# Minibinder variants against Syd

A tyrosine, with its broad aromatic ring, sits beside an arginine on a helix of the target, the SecY interacting protein Syd. Strands and a loop nearby add a mix of hydrophobic and acidic side chains. The binder is a helical miniprotein of 72 residues. All structures and all effects of mutation described here are computed, not measured.

Target sequence: MEIKKELERYFKELMNVWETKYGTYPKVPWDAEMDPLLYLSNPDEEGYVYWKPVEKNKIDNFIEIQKELSMNIHDAIKEYFNSYWFLDIQGFYGIRLVTLEPVEPNKSIVEFIRIMKRYEESQGREFRYIQIGFVSPEDMALIFDNETGQILIENFETEEKEFFANSLVELINNLTVEQR

Starting binder sequence: MNEAERIAAELGYTMEDLAEGLTSPEIIELAKLAGREVGFNNEVLQQFLDAIPPEDQEEFKSIFERFAALRR

Folding the sequences together gives this model.
Amino acid sequence: MEIKKELERYFKELMNVWETKYGTYPKVPWDAEMDPLLYLSNPDEEGYVYWKPVEKNKIDNFIEIQKELSMNIHDAIKEYFNSYWFLDIQGFYGIRLVTLEPVEPNKSIVEFIRIMKRYEESQGREFRYIQIGFVSPEDMALIFDNETGQILIENFETEEKEFFANSLVELINNLTVEQR
Amino acid sequence: MNEAERIAAELGYTMEDLAEGLTSPEIIELAKLAGREVGFNNEVLQQFLDAIPPEDQEEFKSIFERFAALRR
């Protein structure tokens, strides 16, 4: 459960920074279509709501989708999507701002994978890379190589890929709430 | 003409084409273009969702949001 432990560490840091700086939980714009499981408040005057991550105790299994795709889904991806419910988080990986793919209660990871496969095939590509976020300020896709477990960044205009991290564990381990 | 209609026209689709149903590759290309052009814009997303068949809405939304995140 290395990914779950690293997410736990990041979320504790997130909560601590928000409490120290603002005396509150993190806030996001309210979304009427969002399952309120993660919300801690009603929307404020500006349309923001407080939230926190919730440990996921219902495990999605990947047996059916792996048969459907005739491929294994990497264990790191399975753990990522089975650890917590959470909204978009942004953190620093060195000088870069990384935004991670949320795990929302009202969205299916299995359907997300199907959609990504259809997208890659529509572009004439075999399904291999799973987008798990994006990187700023370069505006690059943060992608997971399902075959190797490595993390890459992709320029979506040129499709050029660059190595980013050795693993999802390493990525999350080095993600910080504040730039230092 | 609303923003969804304008964007659909960039790929040569009318709102009637959307209502009759696009193929999965066509939905993907439209959602990609729309997300990149407008970013996270719930009004425009809803214009598209209202225009396409219910069975296509989850695919459109997922691809739209992916490319909205990259627009920045």
């Amino acid at each position: 459960m290395e990914i779950k432990k690293e997410l736990e560490r990041y979320f504790k840091e997130l909560m601590n920074v928000w409490e120290t700086k603002y005396g509150t939980y993190p806030k996001v714009p309210w979304d009427a279509e969002m399952d309120p499981l993660l919300y801690l408040s009603n929307p404020d005057e500006e349309g923001y709501v407080y939230w926190k991550p919730v440990e996921k105790n219902k495990i999605d299994n990947f047996i059916e989708i792996q048969k459907e795709l005739s491929m294994n889904i990497h264990d790191a991806i399975k753990e990522y999507f089975n650890s917590y419910w959470f909204l978009d988080i942004q953190g620093f990986y060195g000088i870069r701002l990384v935004t991670l793919e949320p795990v929302e209660p009202n969205k299916s990871i299995v359907e997300f994978i199907r959609i990504m496969k259809r997208y890659e095939e529509s572009q004439g590509r075999e399904f291999r890379y799973i987008q798990i976020g994006f990187v700023s300020p370069e505006d690059m896709a943060l992608i997971f190589d399902n075959e190797t477990g490595q993390i890459l960044i992709e320029n979506f205009e040129t499709e050029e890929k660059e190595f980013f991290a050795n693993s999802l564990v390493e990525l999350i381990n080095n993600l910080t709430v504040e730039q230092r | 003409m609303n923003e969804a209609e304008r964007i659909a026209a960039e790929l040569g689709y009318t709102m009637e084409d959307l209502a009759e149903g696009l193929t999965s590759p066509e939905i993907i290309e439209l959602a990609k273009l729309a997300g990149r052009e407008v970013g996270f814009n719930n009004e425009v997303l809803q214009q598209f969702l209202d225009a396409i068949p219910p069975e296509d809405q989850e695919e459109f939304k997922s691809i739209f949001e992916r490319f909205a995140a990259l627009r920045r």

The starting design has no reliably predicted position on Syd. Each candidate makes one mutation in the binder and is compared with the best design so far.

## Facing the target helix

It would seem that E59F leaves predicted affinity for the target much higher. The binder now takes up a defined position, with F59, on its fifth helix, resting against target I115, R118 and Y119. A flat nonpolar ring probably suits these side chains, including the hydrocarbon stem of the arginine, better than a glutamate that is costly to bury. E59F is carried forward.

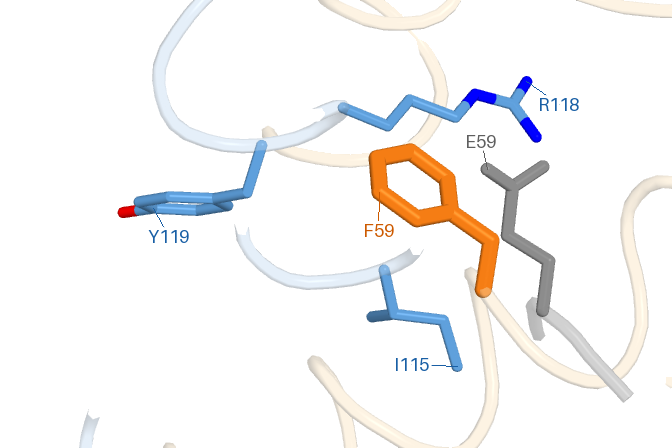
E59F beside target I115, R118 and Y119, with the old side chain in gray, the new one in orange and target residues in blue. Throughout, dashed lines are the polar contacts of just the one model drawn; only those that persist from model to model count as bonds in the text.

If F59I is made, modelled binding is likely to be far poorer. The ring that met target I115, R118 and Y119 is gone, and the binder can no longer be placed with confidence. Isoleucine is also hydrophobic, so the result suggests that shape and reach matter here too. F59 stays.

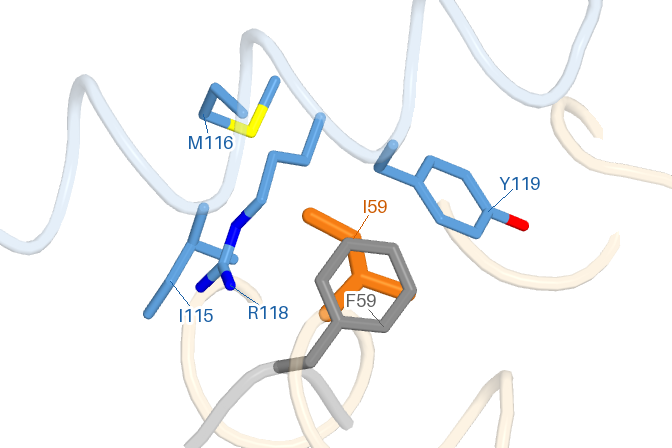
F59I with target I115, M116, R118 and Y119.

Due to S24T, the predicted interaction is undermined. S24, on the binder's third helix, forms a hydrogen bond to target R118, whereas the threonine candidate has no dependable placement. Threonine keeps the hydroxyl, but its extra methyl may crowd the site or turn the hydroxyl away. Serine is retained.

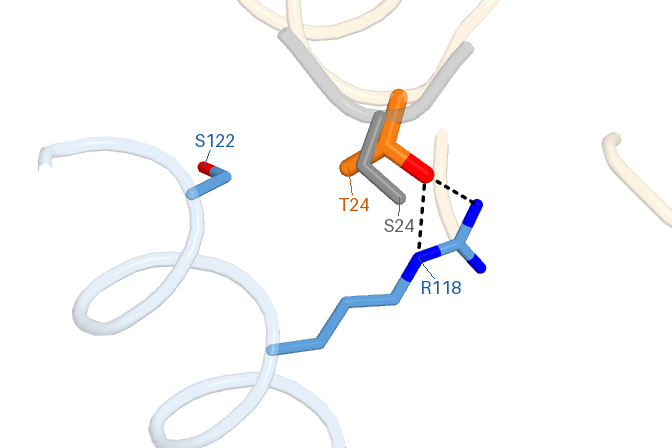
S24T near target R118 and S122.

## Along the target strands and loop

With L70G in place, predicted binding stays roughly level. L70, near the end of the binder's fifth helix, lies against target D139 and F156, while glycine only grazes D139. A salt bridge from binder R36 to target E157 also disappears. These contacts seem to contribute little in this design, and the mutation is not adopted.

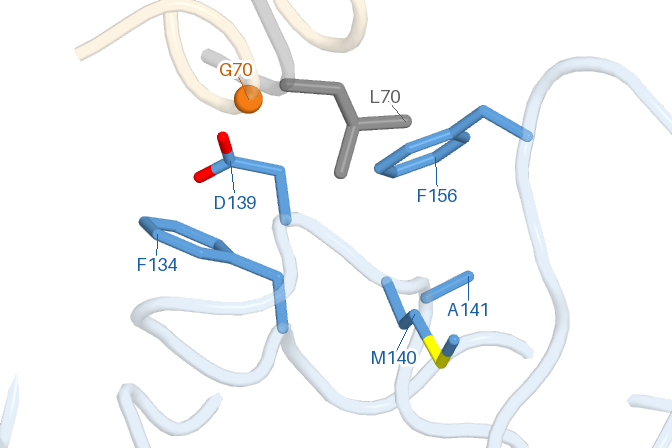
L70G among target F134, D139, M140, A141 and F156.

Incorporating R66K is not expected to alter affinity appreciably. R66, on the binder's fifth helix, touches target Q131 and forms a hydrogen bond to it. Lysine loses that bond but lies against both Q131 and F156 of the target, so one long, positive side chain apparently can stand in for the other. The best design so far keeps R66.

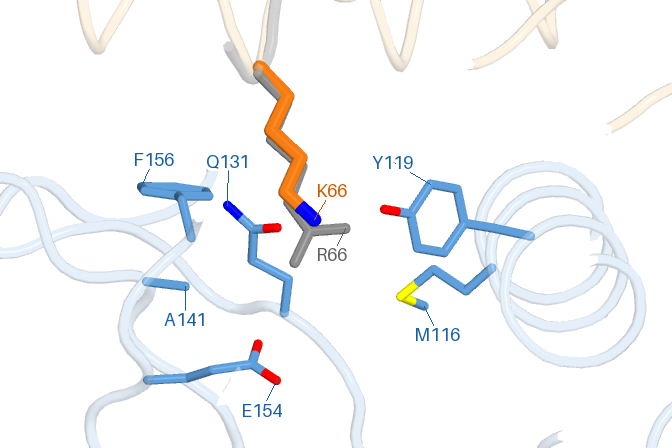
R66K with target residues including Q131, E154 and F156.

## Around target R118 and Y119

It would seem that F59Y leaves predicted affinity much lower. Phenylalanine's fit against target I115, R118 and Y119 gives way to an uncertain complex. The only addition is a hydroxyl at the ring's tip, which may lack either room or a hydrogen-bonding partner. The candidate is set aside.

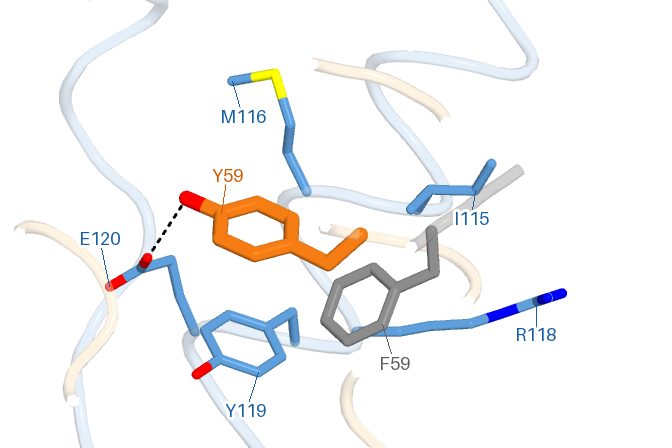
F59Y with target I115, M116, R118, Y119 and E120.

If I63W is made, binding is predicted to be far poorer. Binder I63, one helical turn from F59, leans on target Y119, and with tryptophan there no convincing arrangement emerges. The large indole plausibly overfills the space beside the tyrosine. I63 remains.

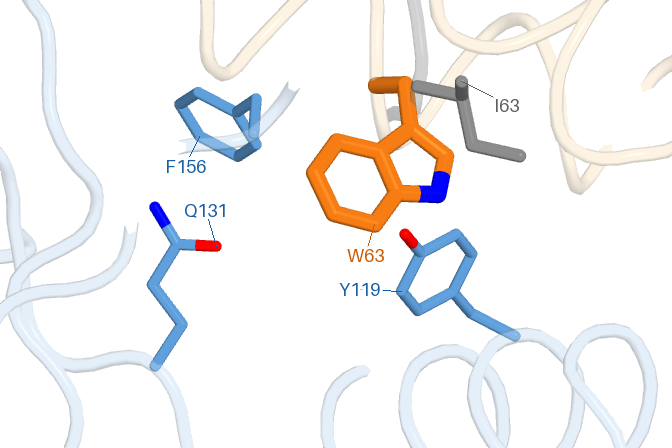
I63W near target Y119, Q131 and F156.

Due to D56V, the modelled interaction is severely undermined. D56, on the binder's fifth helix, makes a salt bridge with target R118. Valine cannot pair with that charge, and the binder's position becomes unclear. As with S24T, the result suggests that polar partners for this arginine help to seat the binder. D56 is kept.

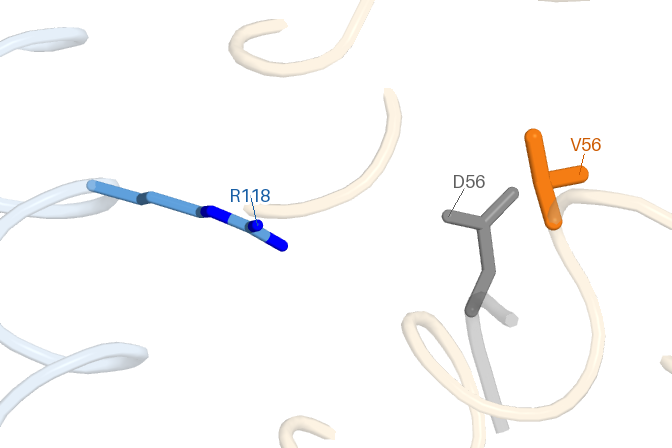
D56V beside target R118.

With F59W in place, predicted binding falls sharply. Where phenylalanine meets target I115, R118 and Y119, tryptophan yields no trustworthy complex. Being aromatic is apparently not enough, and the double ring may be too large for this spot. The mutation is dropped.

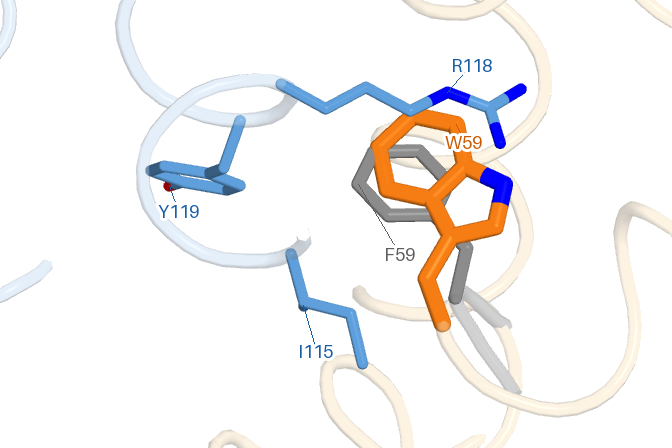
F59W laid onto the earlier design's pose, with target I115, R118 and Y119.

## The binder's fifth helix across the site

Incorporating A69R is expected to boost affinity. Binder A69 touches target F134, and arginine preserves that contact while reaching target D88 to form a salt bridge. The gain may come from a side chain that offers a nonpolar stem to the ring and a positive tip to the acid. A69R joins E59F in the best design so far.

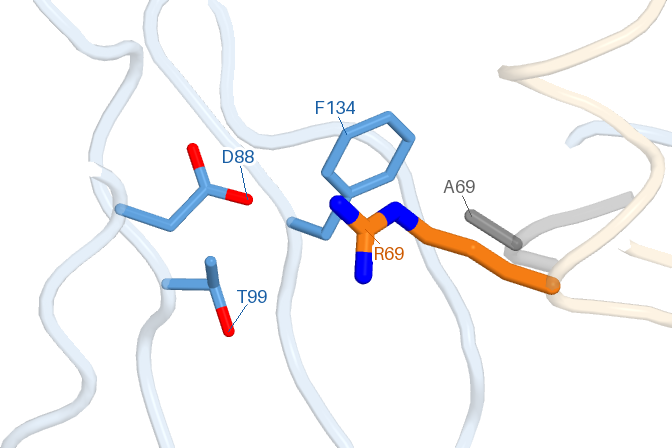
A69R with target D88, T99 and F134.

It would seem that F59Q leaves computed affinity far lower. In the best design so far, binder F59 rests on target R118 and Y119, but the glutamine candidate has no settled placement. A flexible polar amide is probably a poor replacement for the ring's rigid, nonpolar face. F59 is retained.

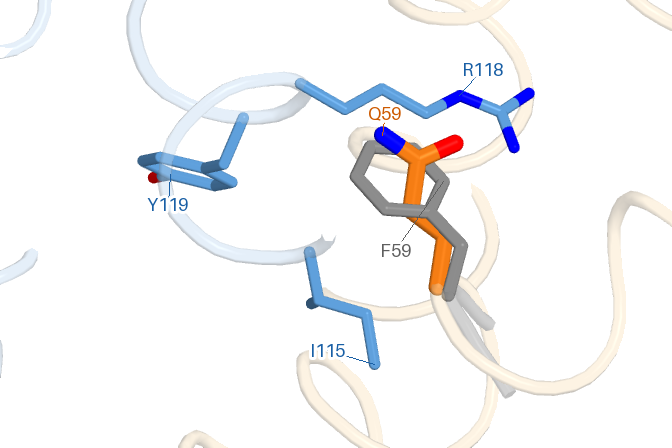
F59Q laid onto the earlier design's pose, with target I115, R118 and Y119.

If F67Y is made, modelled binding is likely to be comparable. Either ring at binder position 67 lies against target F156, and tyrosine adds a hydrogen bond to that residue's backbone. Binder L70 also gains contact with target F134. The new bond may do little more than repay the cost of taking the hydroxyl out of water. F67 stays.

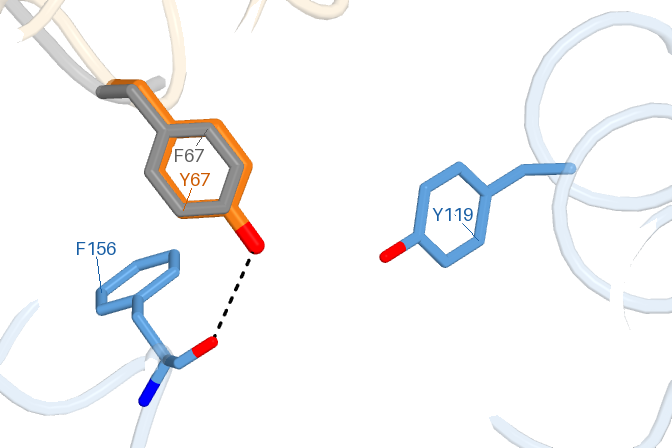
F67Y beside target Y119 and F156.

Due to F59L, the predicted interaction is greatly weakened. The binder sits differently on Syd, with L59 against target I115 in place of phenylalanine's contacts with R118 and Y119. Leucine still finds a hydrophobic partner, but it seems unable to hold the arrangement that the flat ring supports. It is not carried forward.

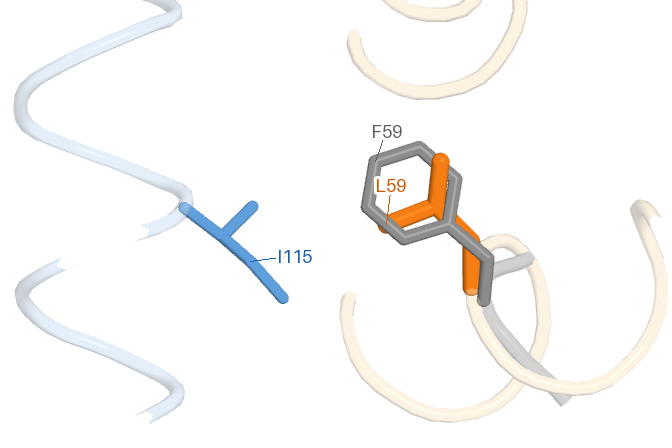
F59L with target I115, the old binder laid onto the new pose.

With F59H in place, computed binding falls steeply. Phenylalanine's packing against target R118 and Y119 is replaced by no well-defined interface. Histidine is flat and aromatic, but it is smaller and more polar, which may make it a poorer cover for this patch. The best design so far is unchanged.

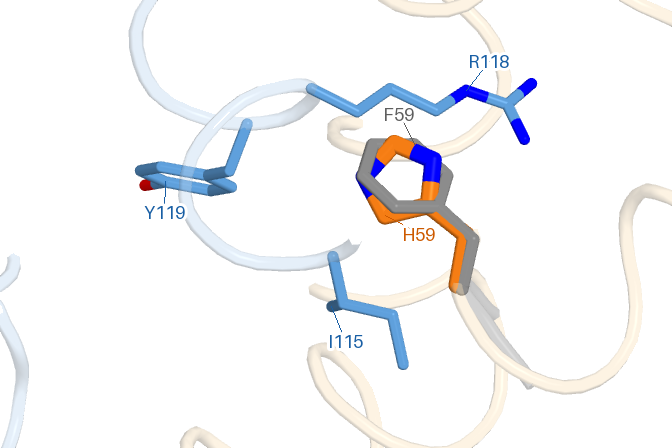
F59H laid onto the earlier design's pose, with target I115, R118 and Y119.

Incorporating S62W is predicted to boost affinity greatly. Binder S62 only brushes target I115, whereas tryptophan spreads across F112, I115, M116 and Y119 of the target helix. Elsewhere, binder L70 trades target D139 for E157, and binder P25 loses contact with target S122. The likeliest reason for the gain is that the indole covers a hydrophobic surface that serine leaves open. S62W is carried forward with E59F and A69R.

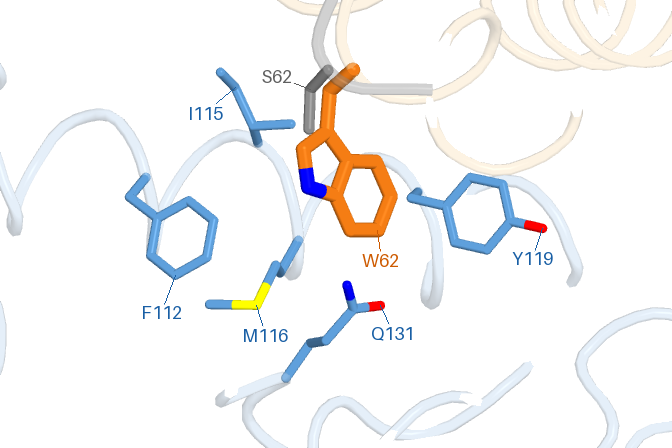
S62W among target F112, I115, M116, Y119 and Q131.

## The flanks of the target helix

It would seem that I27F leaves predicted affinity lower. I27, on the binder's third helix, makes only glancing contact with target R118, and phenylalanine finds no consistent partner. Binder S24 also loses its hydrogen bond to R118, and binder I28 comes away from target Y119 and Q123. The larger side chain may shift this helix off its contacts. I27 is kept.

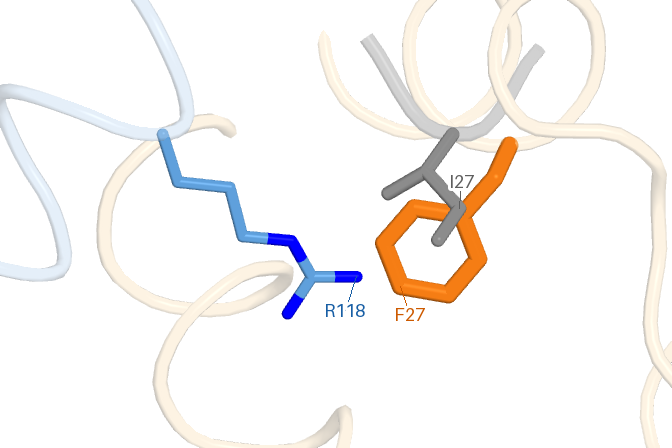
I27F near target R118.

If R66S is made, binding is expected to be poorer. In the best design so far, binder R66 has a hydrogen bond to target Q131, a salt bridge with E154 and packing against F134 and F156. Serine merely skims Q131 and F156, and binder L70 moves from target E157 back to D139. Since lysine is tolerated in an earlier design, length, positive charge or both seem to matter here. R66 remains.

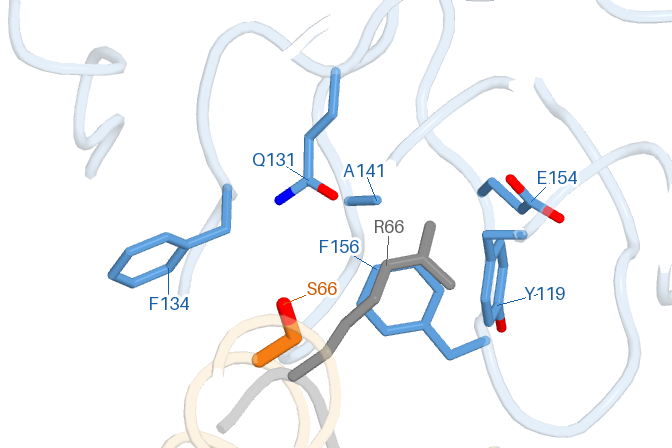
R66S with target residues including Q131, F134, E154 and F156.

## The interface as a whole

The best design of the series is E59F+S62W+A69R. It has a confidently modelled interface and is predicted to bind far better than the start.

Final binder sequence: MNEAERIAAELGYTMEDLAEGLTSPEIIELAKLAGREVGFNNEVLQQFLDAIPPEDQEFFKWIFERFARLRR

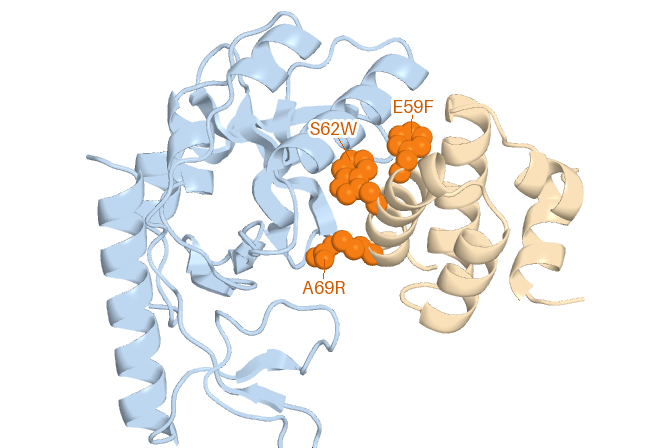
The whole final complex, with the target in pale blue, the binder in pale orange and the side chains that differ from the start as orange spheres.

The predictions favor a binder that covers the target helix around Y119 with closely fitted hydrophobic side chains. Binder position 59 calls for phenylalanine, since every alternative tried, whether aliphatic, polar or aromatic, fares much worse. Position 62 benefits greatly from tryptophan, while neighboring position 63 strongly prefers isoleucine to that same bulk.

Around this core, the predictions favor polar partners for target R118, namely aspartate at binder position 56 and serine at 24. In the final model the binder's third helix also brings I28 and K32 against target Y119 and Q123, and pairs R36 with target E157, though no candidate mutates these three binder residues.

Toward the target's strands and loop, long positive side chains are favored at binder positions 66 and 69. R69 keeps its contact with target F134 in the final model but no longer shows the salt bridge to D88, so the reason for its benefit is uncertain. Binder positions 67 and 70 look more forgiving, accepting tyrosine and glycine respectively with little predicted change.

The changes to avoid, as modelled, are replacing binder F59, adding bulk at 24, 27 or 63, exchanging the acid at 56 for a nonpolar residue, and cutting the side chain at 66 down to serine.